A tryptophan on a loop is the landmark of this site on an MPN domain-containing protein from Nitrososphaerota. It shares the surface with exposed tyrosines, small hydrophobic side chains and several charged residues, and the starting minibinder, 87 residues long, was modelled across this patch.

Target: MTLVIGKAKLDEIIRHALETYPEECCGLLVGKKRDDECVVNNVVRSRNVYEGDRRSRYVVDPLDVYKVEKDAEGLGLMLIGVYHSHPNYPARPSAYDAEVAWPYMRYLIVSVYGGRSGNVTAWLFDKKANGFIEEKIIIL

Starting binder: MGFFSNPSPEEREAAKRAKAALSDPRALRREADKLDGFDAFQVMKIAGAVLDEPGSIEDVEDPEIREVIEGYFKKAREKLNRARRRR

A model of the two together, with the target as the first chain:
Amino acid sequence: MTLVIGKAKLDEIIRHALETYPEECCGLLVGKKRDDECVVNNVVRSRNVYEGDRRSRYVVDPLDVYKVEKDAEGLGLMLIGVYHSHPNYPARPSAYDAEVAWPYMRYLIVSVYGGRSGNVTAWLFDKKANGFIEEKIIIL
Amino acid sequence: MGFFSNPSPEEREAAKRAKAALSDPRALRREADKLDGFDAFQVMKIAGAVLDEPGSIEDVEDPEIREVIEGYFKKAREKLNRARRRR
């Protein structure tokens, strides 16, 4: 299980995370799925519309999800996942993330500490296991 | 293949009722008010199925109808926010 992403696209995610620090940023991953790979073609910023403390939680705007999926379909692509940032904590999914995770989506997490990026990780949410399975990242 | 593909029978039925109301904003609002029994992802799938006919939200020409359909997505957002706040 592998997530493939170009360096320029990963840099866009990191820039979004740094710009949003100390709040969590979020957005959407568009691309293609193959047997054991997902290839990210585009990243799309979304608003973090969580109504509480956005330093520790995020909500992707559902209207953005719909629009991004429809736009992707027009390009022969699909919505494959969500990215978000963890300001001042590790790039690992929390139990909270699992409770509201989108079924069958890839999750890319970027940690950010004091204005610089830390680790980047990728995960598949497995509804049967009610948990995240870590995936390898290949940066092109 | 996408998230909005293959709604459940319950989601399709809710979308069918909303589609029948697409020419009447008041009737469509009444259908939107019946969404309490669905979780956020189900509401999103219902909204997606309703938009199958126009093709996209940008193709909905009547601004009152468009506003009600955008309300489905607002309802989904409210449901996600409640779940994320941990009560």

Every structure and every change in binding described here came from computation, and none was checked by experiment. Each design added swaps to the running best, initially the starting binder, and was compared with it. Swapped residues always belong to the binder, and the residues they touched belong to the target.

## Design 1

S56I/L80F/N81W replaced a serine grazing target Y66, a leucine against V59, and an asparagine hydrogen-bonded to the backbone of V49 and E51. The modelled interface deteriorated sharply. The binder shifted, with F80 moving to target A101, W102 and P103, and W81 to E99. The larger rings probably could not fit the original sites.

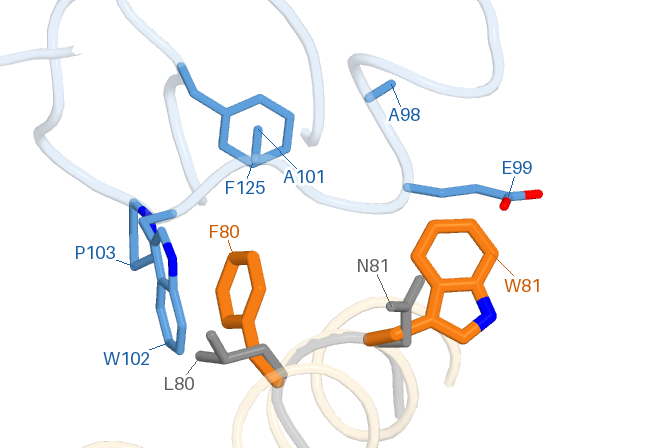
L80F/N81W near target E99, A101, W102 and P103, with the old binder overlaid on the new pose, old side chains gray, new ones orange and target residues blue. The close-ups each come from a single predicted structure, whose polar contacts are dashed; the discussion ignores those that don't recur across predictions.

## Design 2

In F4L/I57T/R77S, the original phenylalanine lay against target V65, Y66 and E69, the isoleucine brushed L63, Y66 and K67, and the arginine covered V49 and P62. Computed binding went down steeply. L4 lost V65, S77 lost V49, and T57 made no lasting contact. Smaller side chains may have left too much hydrophobic surface uncovered.

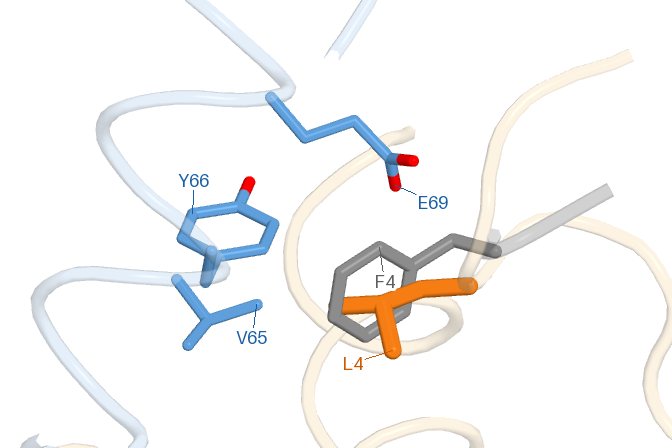
F4L with target V65, Y66 and E69.

## Design 3

I57A/R86K altered the same lightly touching isoleucine and an arginine salt-bridged to target E99. The design scored below the running best. Neither new residue held a contact, although binder D52 reached target Y66 and K70. Lysine kept the charge but not the bridge, perhaps lacking arginine's reach.

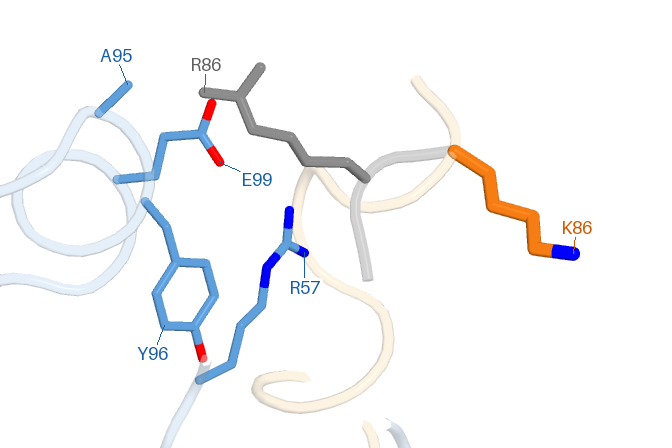
R86K with target R57, Y96 and E99.

## Design 4

F4L/I57W/N81D revisited the ring on target V65, the isoleucine near K67 and the asparagine bonded to the target backbone. By the model, binding became much less likely. W57 gained target K67, but L4 again missed V65 and D81 lost the bond to V49. Aspartate cannot donate a side-chain hydrogen bond as asparagine does, and nearby target E51 may have repelled it.

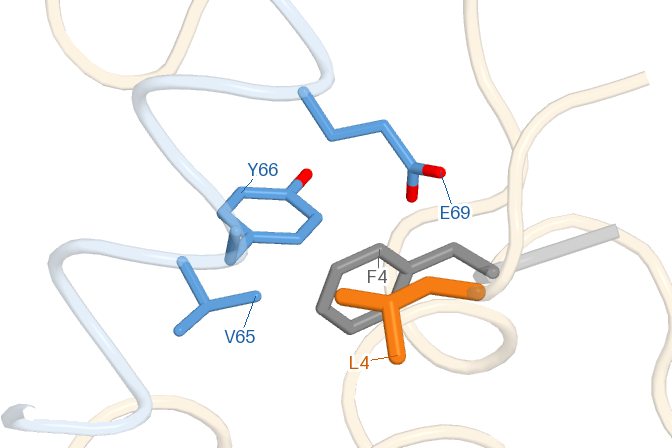
F4L beside target V65, Y66 and E69.

## Design 5

S56A/R84M/R86I changed the serine near target Y66 and two arginines. Binder R84 had lain among target Y50, Y58, V59, Y96 and V100 and paired with D97, while R86 paired with E99. Computed binding went down. The pose shifted, and M84 kept part of the packing, but these salt bridges vanished, possibly with too little to compensate.

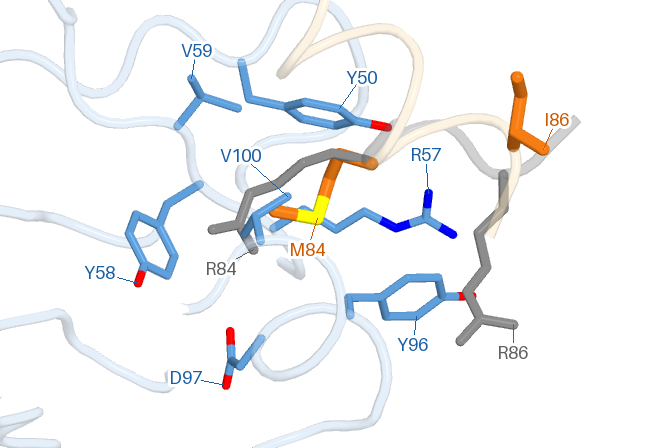
R84M/R86I with target Y50, Y96, D97 and V100.

## Design 6

F41Y/I57K added a hydroxyl to the ring resting on target V100, A101 and W102, and a charge where isoleucine had skimmed K67. The modelled interface deteriorated. Y41 hydrogen-bonded to target W102 and the V100 backbone but left A101, while K57 found no steady partner. New hydrogen bonds need not pay off, since polar groups must shed water to form them.

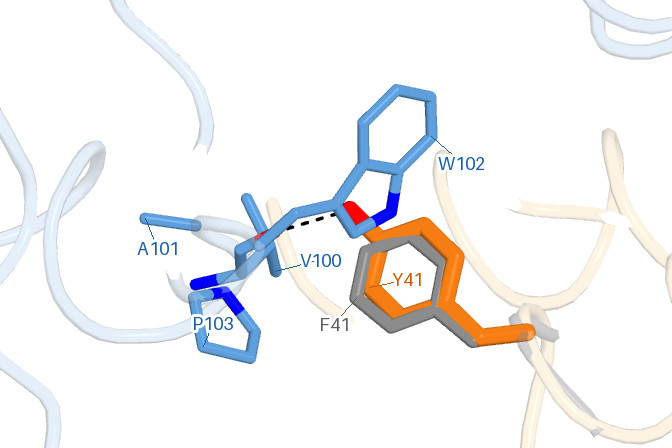
F41Y with target V100, A101 and W102.

## Design 7

F41D/E70L/R84L replaced the ring on target W102, a glutamate with no stable contact, and the arginine paired with D97. This design scored above the starting binder and became the running best, so all three swaps were carried forward.

D41 hydrogen-bonded to target W102, and L70 just reached L63. L84 gave up the salt bridge but kept target Y50, Y96 and V100, along with a main-chain hydrogen bond to R57. Compact leucine plausibly suited these nonpolar neighbours, though no swap could be credited alone. Binder D52 also engaged target Y66 and K70, as it had in some lower-scoring designs.

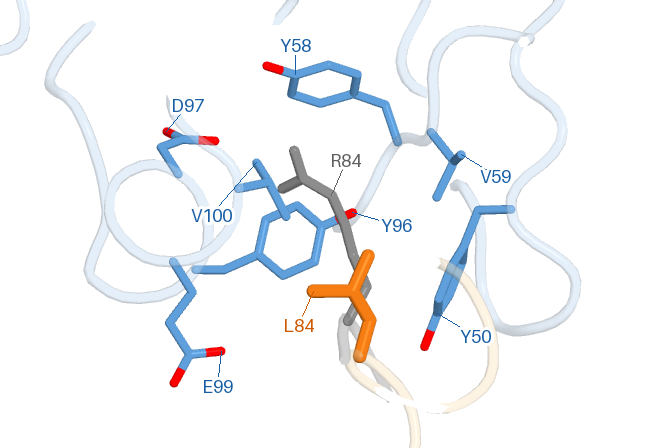
R84L with target Y50, Y96, D97 and V100.

## Design 8

D52E/R77H lengthened that aspartate on target Y66 and K70 and replaced the arginine over V49 and P62. Computed binding fell a long way. H77 retained its neighbours and added a hydrogen bond to the target V49 backbone, whereas E52 lost its partners. One extra methylene may have misplaced the carboxylate.

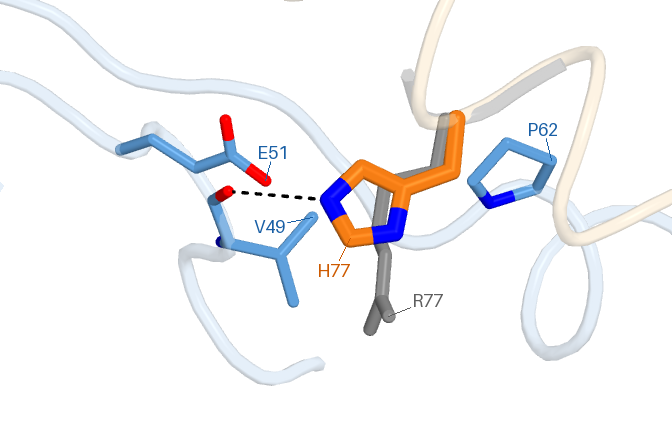
R77H with target V49, E51 and P62.

## Design 9

M1W/F4Y/L51K changed a methionine on target M78 and the phenylalanine and leucine that both touched Y66. The result scored far below the running best. The model could not place the binder reliably, so new contacts were unknown. A charge against the Y66 ring was one possible cost.

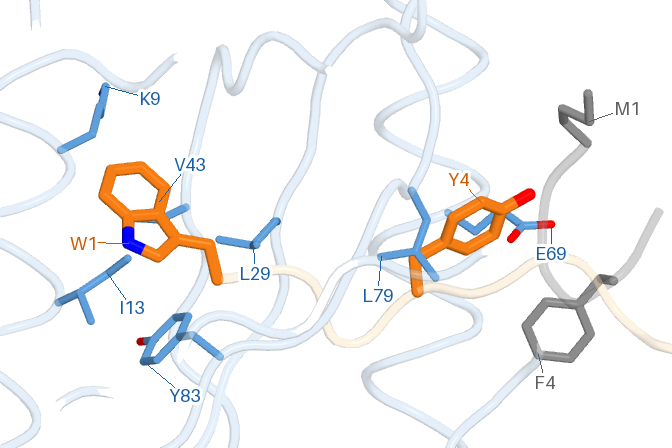
F4Y/M1W, overlaid on the earlier pose, with target K9, E69, L79 and Y83.

## Design 10

F4E/N81S/R85A removed the ring beside target E69, the asparagine bonded to V49 and E51, and an arginine salt-bridged to E51. The model rated this design far less likely to bind, and its position was uncertain. Glutamate beside target E69 would be expected to repel, and the shorter residues probably weakened the hold around E51.

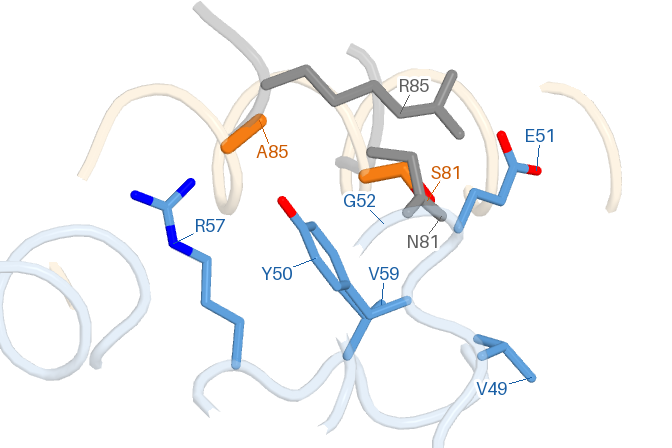
N81S/R85A, overlaid on the earlier pose, with target V49, Y50 and E51.

## Design 11

G55I/L84Y enlarged a loop glycine near target Y66 and the leucine among Y50, Y96 and V100. The modelled interface deteriorated badly, and no dependable arrangement emerged. Branched isoleucine may have strained the loop, or tyrosine may have crowded its site.

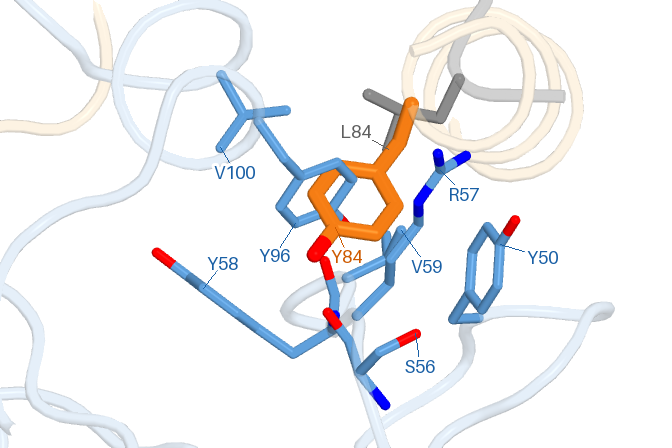
L84Y, overlaid on the earlier pose, with target Y50, Y96 and V100.

## Design 12

F4L/A76V shrank the ring on target V65 and Y66 and enlarged an alanine against P62. Computed binding dropped sharply. The binder moved, leaving L4 on target E69 alone and V76 grazing L63, and the bonds to target W102 and R57 broke. Valine may have been too bulky beside the proline.

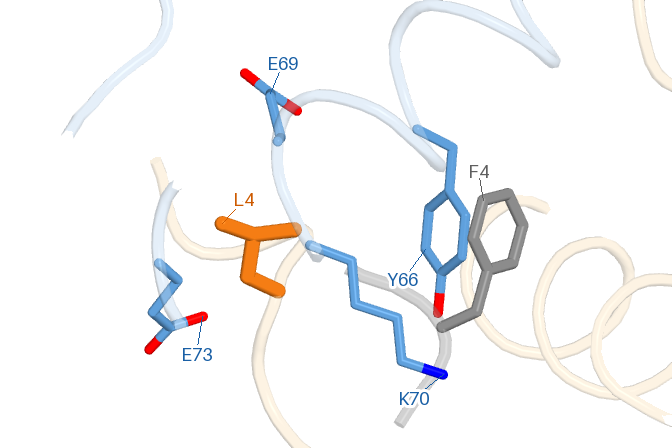
F4L with target Y66, E69 and K70, the old binder overlaid on the new pose.

## Design 13

F3D/L84Q put polar groups in place of a ring on target W102 and the leucine touching Y50, Y96 and V100. The design scored far below the running best. D3 made no stable contact, and binder F4 slipped off target Y66. Q84 bonded to the target Y58 backbone but lost Y96. Lost hydrophobic packing probably outweighed the new bond.

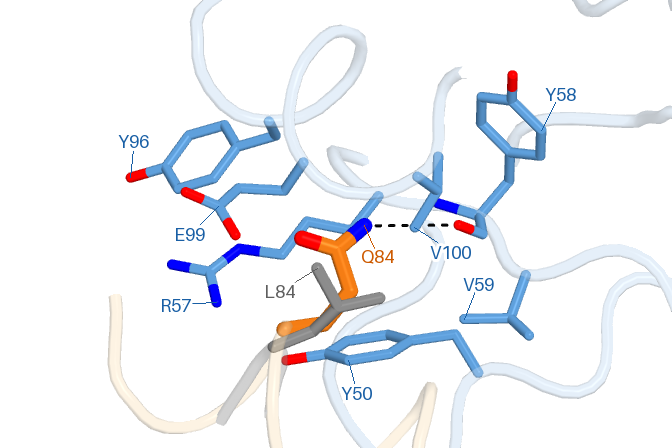
L84Q with target Y50, Y58, Y96 and V100.

## Design 14

F4R/L51Y/F73I altered three residues around target Y66, of which F73 also covered P62 and L63. Binding became far less likely, by the model, which found no trustworthy placement. Reshaping so much of the packing around one tyrosine probably disrupted the fit.

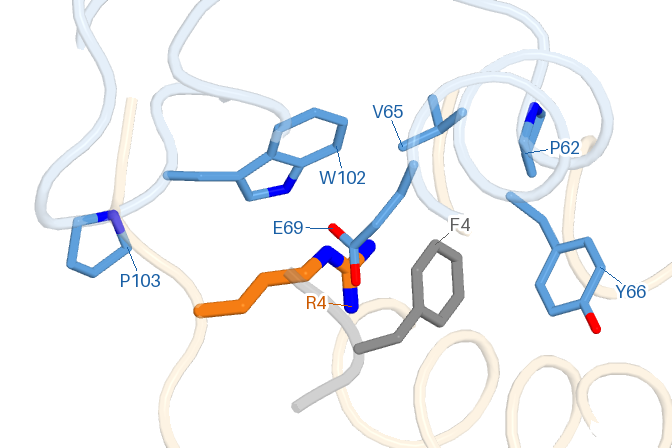
F4R, overlaid on the earlier pose, with target V65, Y66, E69 and W102.

## Design 15

L51H/L80A/R87G replaced leucines on target Y66 and V59 and the terminal arginine paired with E99. Computed binding went down heavily, and the binder's position was unresolved. Alanine and glycine would be expected to fall short of the old partners, while histidine is more polar than leucine.

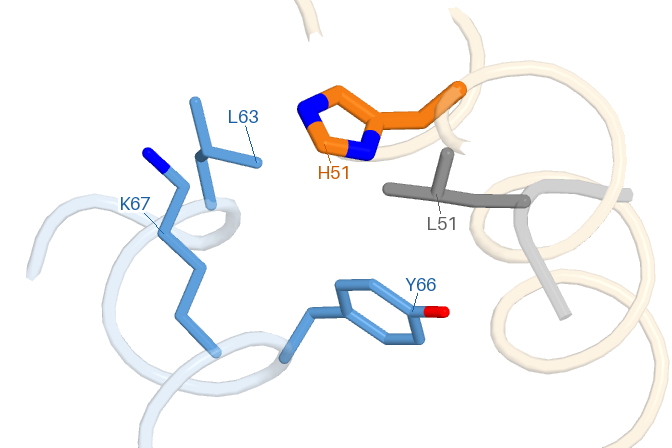
L51H with target L63, Y66 and K67.

## Design 16

G2K/F4Y/L51Y changed a glycine skimming target E69 and the phenylalanine and leucine on Y66. The modelled interface deteriorated greatly. K2 formed a salt bridge with target E73 and Y51 reached L63, but Y4 left its site and binder D41 and M44 lost target W102. Gains at the rim apparently could not offset losses at the centre.

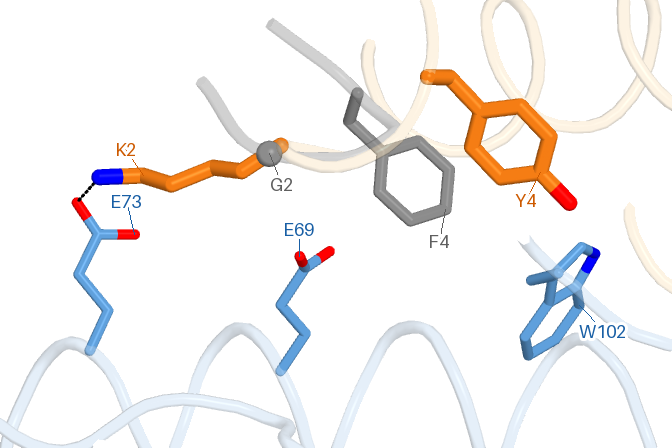
F4Y/G2K with target E69, E73 and W102, the old binder overlaid on the new pose.

## Design 17

M44Q/R77H replaced a methionine nestled among target P62, V65 and W102, and the arginine over V49 and P62. It scored far below the running best and had no reliable bound structure. Glutamine resembles methionine in size, but its amide probably suited those hydrophobic neighbours poorly.

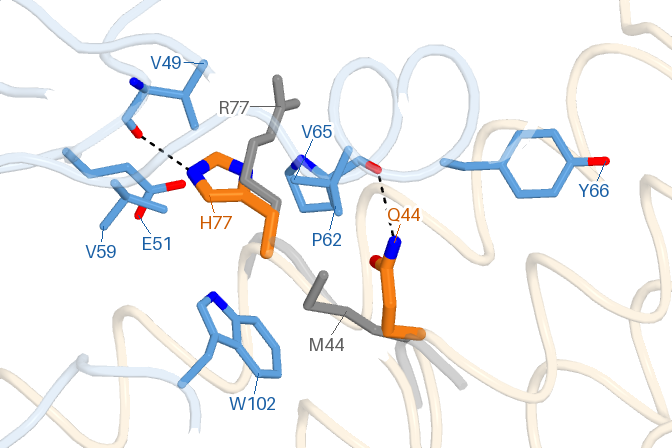
R77H/M44Q with target V49, P62, V65 and W102.

## Design 18

N81L/L84Y changed the asparagine bonded to target V49 and E51 and the leucine beside Y50. Computed binding declined steeply. L81 still touched target Y50 and E51 but lost the backbone hydrogen bonds, and Y84 lost Y50. Matching asparagine's size without its amide was apparently insufficient, though the tyrosine may have shared the blame.

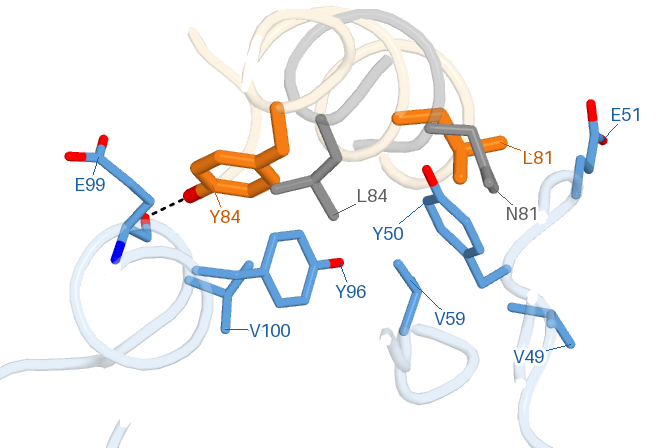
L84Y/N81L with target V49, Y50, E51 and Y96.

## Design 19

R77A/R85K trimmed the arginine over target V49 and P62 and exchanged the one paired with E51. The modelled interface improved, and both swaps were kept. A77 touched only target P62, and K85 preserved the salt bridge. These contacts did not explain the gain, although alanine may have stabilised the binder's helix.

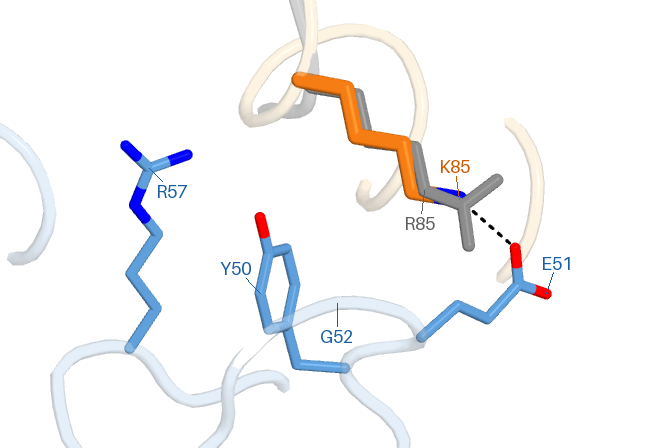
R85K with target Y50, E51 and R57.

## What the target wants

Design 19 was the overall best, carrying F41D/E70L/R77A/R84L/R85K. Its interface was confidently predicted and scored above that of the starting binder.

Final binder: MGFFSNPSPEEREAAKRAKAALSDPRALRREADKLDGFDADQVMKIAGAVLDEPGSIEDVEDPEIREVILGYFKKAAEKLNRALKRR

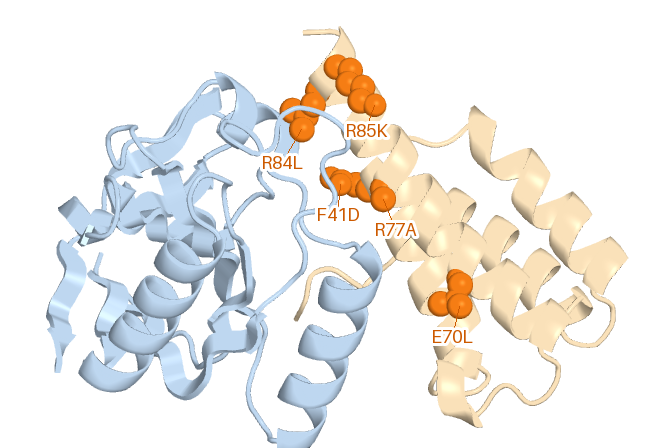
The final complex, with the target pale blue, the binder pale orange and side chains that differ from the start as orange spheres.

Because swaps always came in groups, lessons about single positions are inferences. The predictions favor a hydrophobic core of binder F3, F4, M44, L51 and F73 over target P62, L63, V65, Y66 and W102. They also favor small alanines at binder 76 and 77 against target P62, and leucines at 80 and 84 against target V59, Y50, Y96 and V100.

Around that core, the model prefers polar groups that fit their partners: binder D41 at target W102, D52 at Y66 and K70, the N81 amide at the V49 and E51 backbone, and positive charges at 85 and 87 facing E51 and E99.

The predictions argue against replacing binder F4 or N81, putting polar or charged groups into the core, placing bulky rings at 80 or 84, and trading central packing for an extra hydrogen bond or salt bridge at the edge.